Target, a nucleoside-diphosphate kinase from Devosiaceae: MSDLPQFVMTDRDYAILRGIAMARPSGERGYFDLLRHKLVQADIVESDQIDPGVVTMNSQVRYRVGDGRWLEHKLVLGAAREIIGQTVSLRSLYGLALLGMRDEQEFTYDAELGPVTVSSVLYQPEADAEIVDYGRARMWRGQ

Starting antibody Fv: VH: QVQLVQSGAEVKKPGSSVKVSCKASGGTFTDSTMHWVRQAPGQGLEWIGRIDPEDGETNYNQKFKGRATITADKSTSTAYMELSSLRSEDTAVYYCARLLVEDDEPVMYWGQGTLVTVSS VL: QIQLTQSPSSLSASVGDRVTITCSASSSVDFWYWYQQKPGKAPKAWIYYAKYLQSGVPSRFSGSGSGTDYTLTISSLQPEDFATYYCQQLDLEGSTFGGGTKVEIK

The predicted pose of the binder on its target:
């Protein structure tokens, strides 16, 4: 039985991860290993079919690392491997770990990194029916 | 702002070599692979290979193994493609390209192209 | 090595026509990109992951497909759409392009 949970992603978020992998195919061992794992193992669904408890890009997530304090961050494709304000970057290992996790899920990729625990997804853009899909003007939906 | 600026056009004799440069600006040079693609006159695009500038690892189209050499210089943010034992069928525009992920989408940025003409 | 076959290799069409071009792979791949190229210019990324429009691409363009068979469709051809279109697969081992489809004014 795999020690790793089943991840779920939208096809758009999968495309973003694929792009990162193609841009840096020989990246840092820990980050690249997790990235490859998610690309191979994740269940891919359409954006309108994703469970609202799944962490997606631009979701607001309540989580912690190890036995640390609970954090509430927006998952973004941010600059660098930094946490800035109330955001966490997909380019960071913990941001990558969060993508595709479910609420009330714990995930440990590497014992030295410690667990990442999602308490809840406070906001998921896909659950907001007013946000239009790719290739359409935001004005059409968000009048 | 991502930009790729290539070296100027070259005229070469068969049997010689050419080395095309591609200087990158915008973003971090080592955060993306650099691809090389060529296009013979009136023909389609042909992938030559790529390099990861962080560690120098390369992959080549089998057609060009033994003749193409792709390198990168981190200190000048410049990638190079050298093609040896040139033939007239190597006459083409040679492009460099970078794949980056920006604003949640993958984007391929291309250099302006370098015409290499091989004629006797 | 994966081969990509585009068809047709060229076509003539009028402004306002619906245009469909295809890309077929020799084996199943994650099909990734379509490019638009105008004469004397570098290719421009147009559609990624088979169906998503790059920013700034007009909504008259669409992409679809899965497995080995992919299409690019222009719902109502405009004068600026006369160009050559290429499909591309890209994976960790390398990349392959289709042979291109030239769209010309009738």
């Amino acid at each position: 039985m795999s020690d790793l949970p089943q991840f779920v992603m939208t096809d758009r978020d999968y495309a973003i991860l694929r792009g990162i992998a193609m841009a840096r195919p020989s990246g840092e061992r820990g980050y690249f290993d997790l990235l490859r794992h998610k690309l191979v193992q994740a269940d891919i669904v359409e954006s309108d079919q994703i469970d609202p408890g799944v962490v997606t890009m631009n979701s607001q997530v309540r989580y912690r690392v190890g036995d640390g304090r609970w954090l509430e961050h927006k998952l973004v494709l941010g600059a660098a491997r930094e946490i800035i304000g109330q955001t966490v970057s997909l380019r960071s290992l913990y941001g990558l770990a969060l993508l595709g996790m479910r609420d009330e899920q714990e995930f440990t990729y590497d014992a030295e990194l410690g667990p990442v625990t999602v308490s809840s997804v406070l906001y998921q853009p896909e659950a907001d029916a007013e946000i239009v899909d790719y290739g359409r003007a935001r004005m059409w939906r968000g009048q | 702002q991502v930009q790729l600026v290539q070296s100027g056009a070259e005229v070469k004799k068969p049997g010689s070599s050419v080395k095309v440069s591609c200087k990158a600006s915008g973003g971090t040079f080592t955060d993306s692979t650099m691809h090389w693609v060529r296009q013979a006159p009136g023909q389609g695009l042909e992938w030559i290979g790529r390099i990861d500038p962080e560690d120098g690892e390369t992959n080549y189209n089998q057609k060009f193994k033994g003749r193409a050499t792709i390198t990168a210089d981190k200190s000048t943010s410049t990638a190079y493609m050298e093609l040896s034992s040139l033939r007239s069928e190597d006459t083409a525009v040679y492009y460099c390209a970078r794949l980056l992920v920006e604003d949640d989408e993958p984007v391929m940025y291309w250099g302006q192209g370098t015409l290499v003409t091989v004629s006797s | 090595q994966i081969q990509l076959t585009q068809s047709p290799s060229s076509l003539s069409a009028s402004v306002g026509d619906r245009v469909t071009i295809t890309c077929s792979a020799s084996s199943s791949v994650d099909f990734w990109y379509w490019y638009q190229q105008k004469p004397g210019k570098a290719p421009k990324a147009w559609i990624y992951y088979a169906k998503y429009l790059q920013s700034g691409v007009p909504s008259r363009f669409s992409g679809s497909g899965s497995g080995t068979d992919y299409t690019l469709t222009i719902s109502s051809l405009q004068p600026e759409d006369f160009a050559t279109y290429y499909c591309q697969q890209l994976d960790l081992e390398g990349s392959t392009f289709g042979g291109g489809t030239k769209v010309e004014i009738k």

The site centered on a target helix running from Asp11 to Ala23, with charged Asp11, Arg12 and Arg18 beside nonpolar Ala15, Ile16, Ile20 and Met22. It extended into the Arg24–Ser26 loop and across to Met57, Asn58, Leu77 and Arg91. The light chain lay along the helix, CDR-H1 and CDR-H2 met the loop, and CDR-H3 reached from the helix toward Leu77.

Binder residues carry the prefix H: (heavy) or L: (light) and are numbered sequentially along each chain; target residues have no prefix. All structures and binding outcomes described here came from computation, not from experiment.

## Round 1: H:D31Y

H:D31Y, in CDR-H1, was predicted to diminish binding relative to the starting design. H:Asp31 had formed a salt bridge with Arg24, and the tyrosine could not be placed reliably. Losing that charge pair was a plausible cause, and the aspartate stayed.

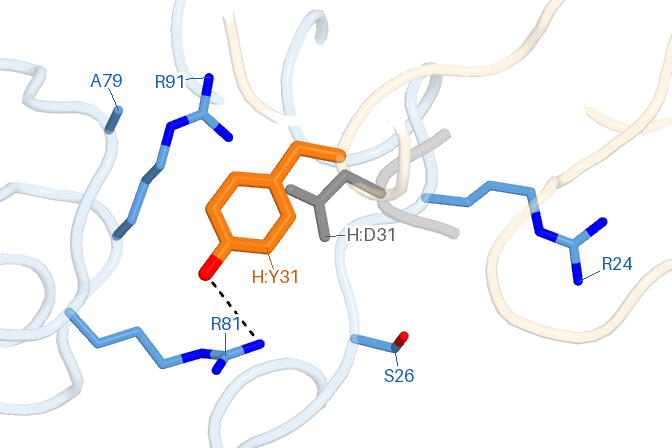
H:D31Y near target Arg24, Ser26 and Arg91, with the old side chain in gray, the new one in orange and target residues in blue. The close-ups each come from a single predicted structure, whose polar contacts are dashed; only those that persist from model to model count as bonds in the text.

## Round 2: H:D104Y

The CDR-H3 substitution H:D104Y was computed to be favorable. The aspartate had rested against Ile16 and hydrogen-bonded to Asn58. Tyrosine kept both interactions, added packing against Met57 and Leu77, and formed a hydrogen bond to the Leu77 backbone. A large ring with a polar tip apparently suited this mixed surface.

Elsewhere, L:Trp32 gained contact with Met22, while L:Tyr48 lost Ala15, L:Lys51 lost its salt bridge to Glu46, and L:Tyr52 lost its bond to the Arg12 backbone. The variant became the best design so far.

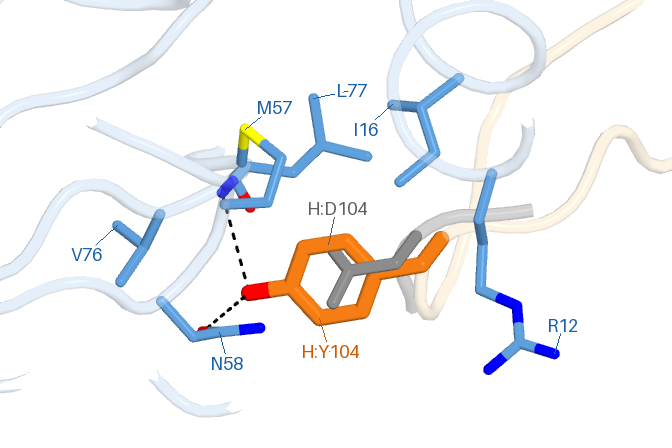
H:D104Y with target Ile16, Met57, Asn58 and Leu77.

## Round 3: H:T33I/H:D103W/L:L92D

The predicted effect of H:T33I/H:D103W/L:L92D was strongly negative, and the set was dropped. In CDR-H1, H:Thr33 had hydrogen-bonded to the backbone of Met22 and Ala23. L:Leu92 in CDR-L3 had lain against Met22, whereas H:Asp103 in CDR-H3 had no stable partner. No dependable geometry emerged for the variant. Removing a hydroxyl, adding a bulky indole or putting a charge beside methionine could each have contributed.

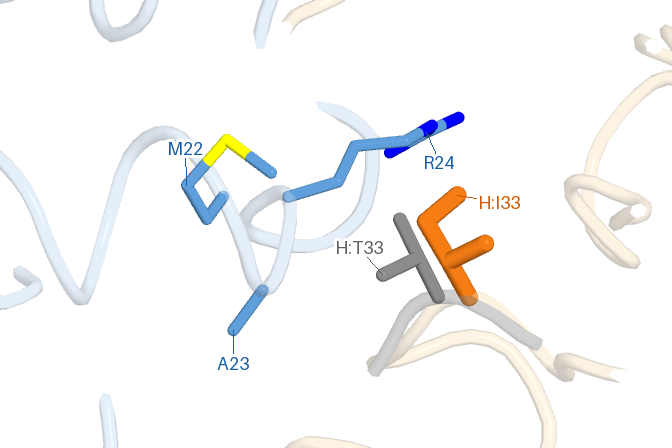
H:T33I with target Met22, Ala23 and Arg24.

## Round 4: H:T33S/L:W32L/L:L92E

H:T33S/L:W32L/L:L92E was far inferior by the score and was not kept. It trimmed H:Thr33 at the helix end, removed the CDR-L1 tryptophan that covered Arg18, Gly19 and Met22, and replaced the leucine beside Met22 with an acid. The new contacts were uncertain. Reduced nonpolar cover over the helix was a reasonable explanation, although no single substitution could be blamed.

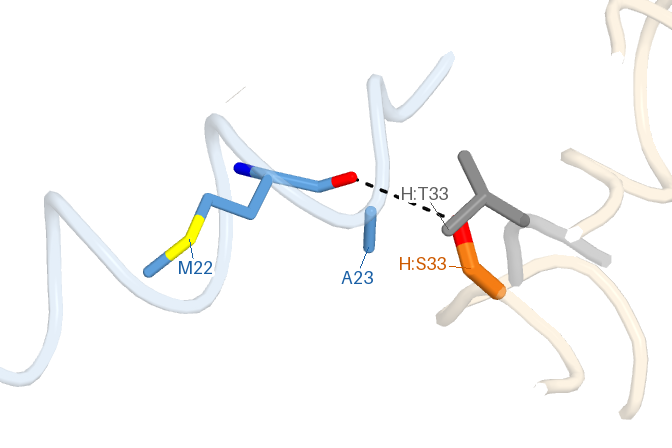
H:T33S with target Met22 and Ala23.

## Round 5: H:Y104I

H:Y104I was predicted to be severely deleterious, so tyrosine remained. Isoleucine had no well-defined position in the model. Although hydrophobic, it probably lacked the reach to span Ile16, Met57 and Leu77, and its side chain could offer no hydrogen bond to Asn58 or the Leu77 backbone.

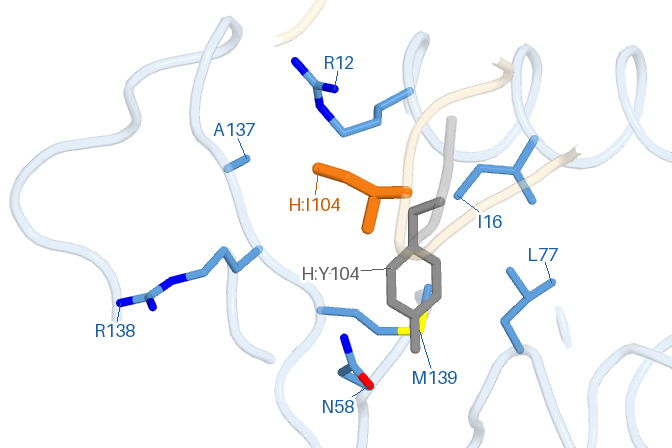
H:Y104I with target Arg12, Ile16, Asn58 and Leu77.

## Round 6: L:D30G

In CDR-L1, L:D30G was computed to be unfavorable and was set aside. Glycine preserved the hydrogen bond from the binder backbone to Arg18 but lost the aspartate's packing against that residue. Removing a negative charge near the arginine, and loosening the loop, may have added to the cost.

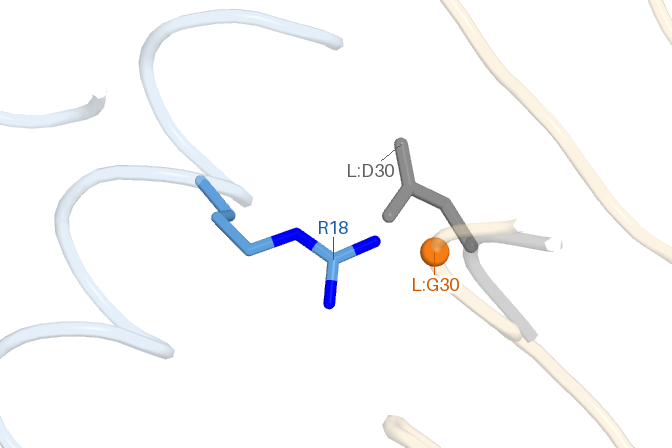
L:D30G with target Arg18.

## Round 7: H:L100G/H:V101T/L:D30R

H:L100G/H:V101T/L:D30R was predicted to diminish binding sharply and was discarded. In CDR-H3, H:Leu100 had only grazed Ala23, but H:Val101 had sat against Gly19 and Leu77, its backbone bonded to Arg91. L:Asp30 had contacted Arg18. Without a trustworthy model of the variant, the possible causes remained inseparable: a more flexible loop, a hydroxyl on a nonpolar patch, and repulsion between arginines.

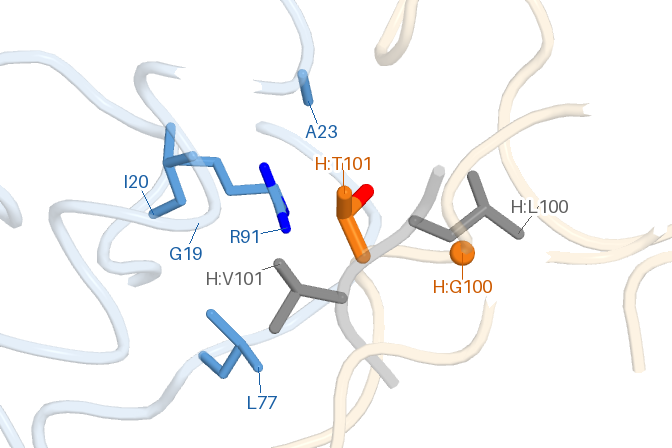
H:L100G/H:V101T with target Gly19, Ile20, Ala23, Leu77 and Arg91.

## Round 8: L:L90I

The CDR-L3 substitution L:L90I had a large negative predicted effect. Leucine had packed against Met22 and made a hydrogen bond from its backbone to Arg18; the isoleucine's placement was unresolved. The two residues are isomers, so moving the branch closer to the backbone may have disturbed a close fit. Leucine was retained.

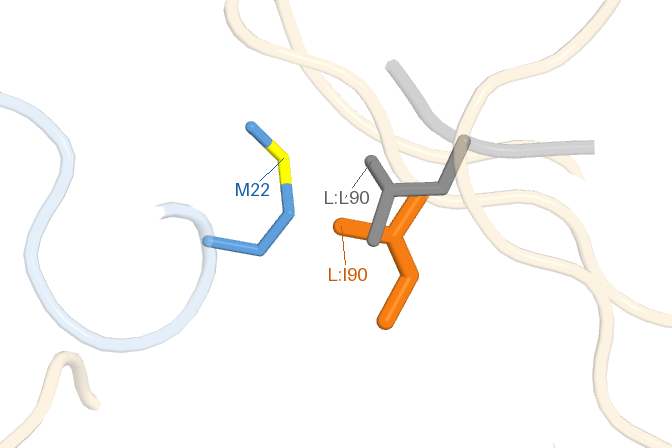
L:L90I with target Met22.

## Round 9: H:Y104F

H:Y104F was computed to be highly unfavorable and was not adopted. Phenylalanine lacked only the tyrosine's hydroxyl, yet no reliable bound arrangement was found. Together with round 5, this suggested that nonpolar bulk was insufficient here and that hydrogen bonding toward Asn58 and the Leu77 backbone mattered.

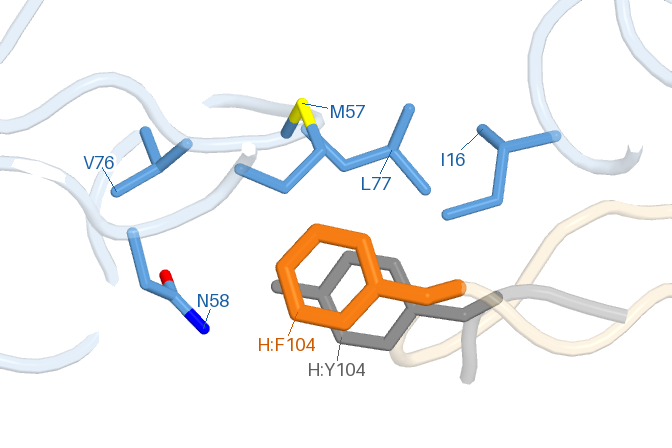
H:Y104F with target Ile16, Met57, Asn58 and Leu77.

## Round 10: H:T33S/H:P106V/L:Y52L

H:T33S/H:P106V/L:Y52L was predicted to boost binding, giving a new best design so far. In CDR-H3, H:Pro106 had made no lasting contact, whereas valine settled against Ile16 and Gly19. H:Ser33 kept the backbone-to-backbone bond with Ala23 and packed against that residue, but lost the bond to Met22. In CDR-L2, L:Leu52 brushed Arg12 and Ala15, much as tyrosine had brushed Asp11 and Arg12.

Nearby, H:Asp55 gained a hydrogen bond to Ser26, H:Val101 reached Ile16, and the H:Tyr104 backbone bonded to Arg12, while L:Trp32 lost Arg18 and Met22. Better cover of Ile16 was a plausible source of the gain, but the valine's contribution was not isolated. The result also suggested that serine alone did not account for round 4.

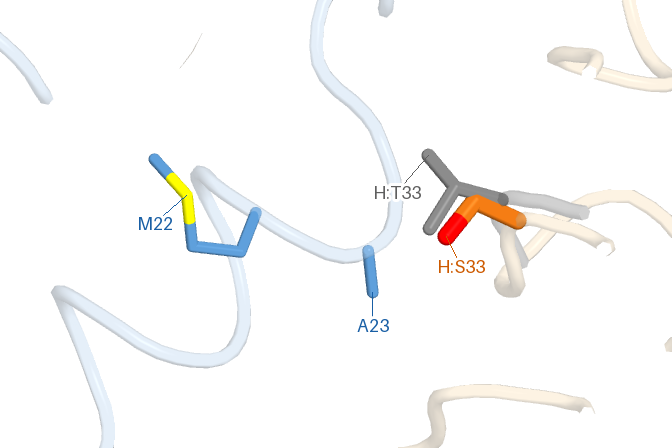
H:T33S beside target Met22 and Ala23.

## Round 11: H:V101I/H:E102T/H:Y104D

The CDR-H3 set H:V101I/H:E102T/H:Y104D was predicted to be strongly deleterious and was rejected. H:Ile101 kept valine's contacts with Ile16, Gly19, Ile20 and Leu77 but lost the backbone bond to Arg91. H:Thr102, like the glutamate before it, made only glancing contact. H:Asp104 retained the backbone bond to Arg12 but gave up Met57.

New contacts from H:Asp103 to the Leu77 backbone and from L:Leu52 to Asp11 did not compensate. Round 2 made the loss of tyrosine a likely contributor, though perhaps not the only one.

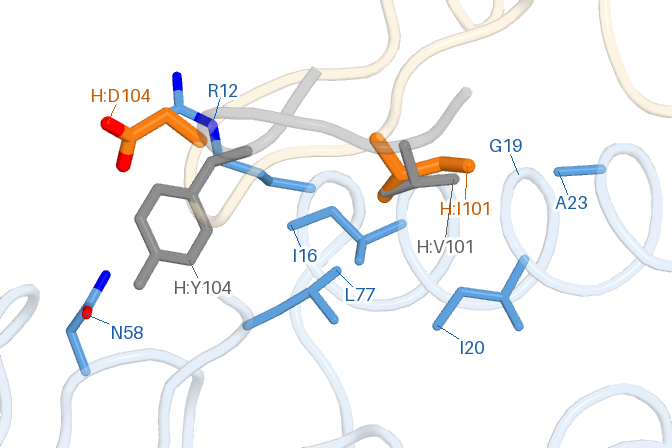
H:V101I/H:Y104D with target Arg12, Ile16, Gly19, Ile20, Asn58 and Leu77.

## Round 12: L:L52Y

The reversion L:L52Y was predicted to be neutral, and leucine stayed. In place of leucine's marginal contacts, tyrosine packed against Asp11 and Arg12 and hydrogen-bonded to Asp11 and the Arg12 backbone. These richer contacts did not explain the unchanged outcome; perhaps the new bonds merely replaced bonds to water.

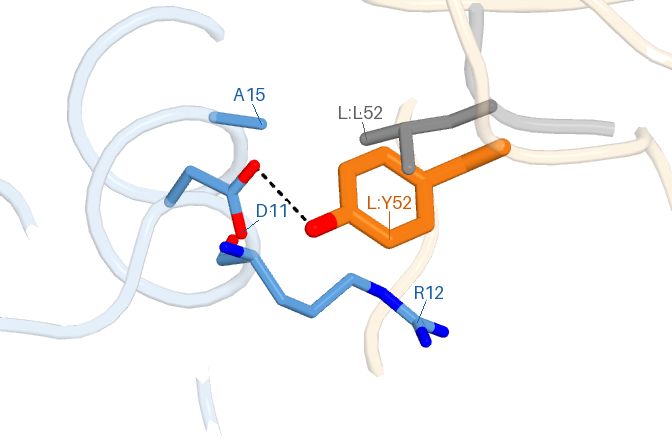
L:L52Y with target Asp11, Arg12 and Ala15.

## Round 13: L:G94P

L:G94P, in CDR-L3, was superior by the score and was carried forward. Neither glycine nor proline made steady contact with the target. However, L:Asp91 gained a salt bridge to Arg18 and L:Asp30 a hydrogen bond to Tyr14, while L:Leu92 lost Met22 and Pro25. Proline restricts the backbone, so it may have acted indirectly by favoring a loop shape that presented L:Asp91 to the arginine.

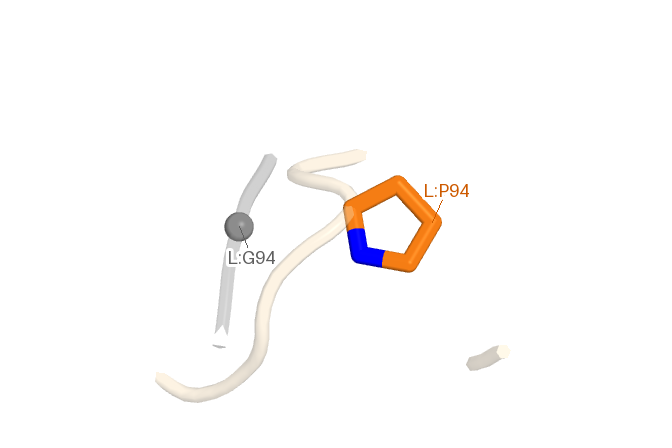
L:G94P, with no target residue near enough to be drawn.

## Round 14: H:S33T

H:S33T left predicted binding essentially unchanged, and serine was kept. Both residues made the same hydrogen bonds to the Ala23 backbone, so threonine's extra methyl group appeared to matter little.

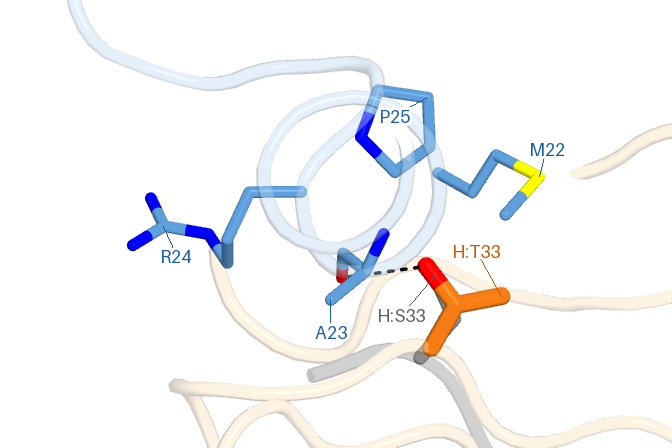
H:S33T with target Met22, Ala23, Arg24 and Pro25.

## The resulting design

The best design overall came from round 13 and carried H:T33S/H:D104Y/H:P106V/L:Y52L/L:G94P. It was far superior to the start by the score, and its interface was modelled with confidence.

Final sequence: VH: QVQLVQSGAEVKKPGSSVKVSCKASGGTFTDSSMHWVRQAPGQGLEWIGRIDPEDGETNYNQKFKGRATITADKSTSTAYMELSSLRSEDTAVYYCARLLVEDYEVVMYWGQGTLVTVSS VL: QIQLTQSPSSLSASVGDRVTITCSASSSVDFWYWYQQKPGKAPKAWIYYAKLLQSGVPSRFSGSGSGTDYTLTISSLQPEDFATYYCQQLDLEPSTFGGGTKVEIK

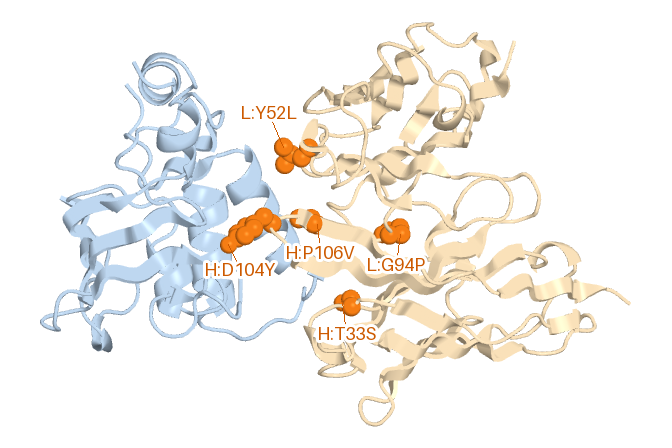
The final complex, with the target in pale blue, the binder in pale orange and side chains that differ from the start as orange spheres.

## What the target wanted

The predictions most clearly favored tyrosine at H:104, which combined packing against Met57 and Leu77 with hydrogen bonds to Asn58 and the Leu77 backbone. The preferred design covered the nonpolar part of the helix with aliphatic side chains: H:Val101 and H:Val106 over Ile16 and Gly19, and H:Leu99 and L:Leu90 against Met22. Of these, only L:Leu90 was tested alone.

Around that core, the predictions favored complementary charge. L:Asp30 and L:Asp91 paired with Arg18, L:Lys51 with Asp11 and Glu46, and the CDR-H2 acids met Arg24 and Ser26. Aspartate was preferred to tyrosine at H:31, although H:Asp52 held the Arg24 salt bridge in the final model. Proline was favored over glycine at L:94, while H:33 accepted serine or threonine and L:52 leucine or tyrosine.

The predictions argued against aspartate, isoleucine or phenylalanine at H:104, isoleucine at L:90 and glycine at L:30. Acids at L:92, leucine at L:32, arginine at L:30 and threonine or isoleucine at H:101 appeared only in unfavorable combinations, and so warranted caution on weaker evidence.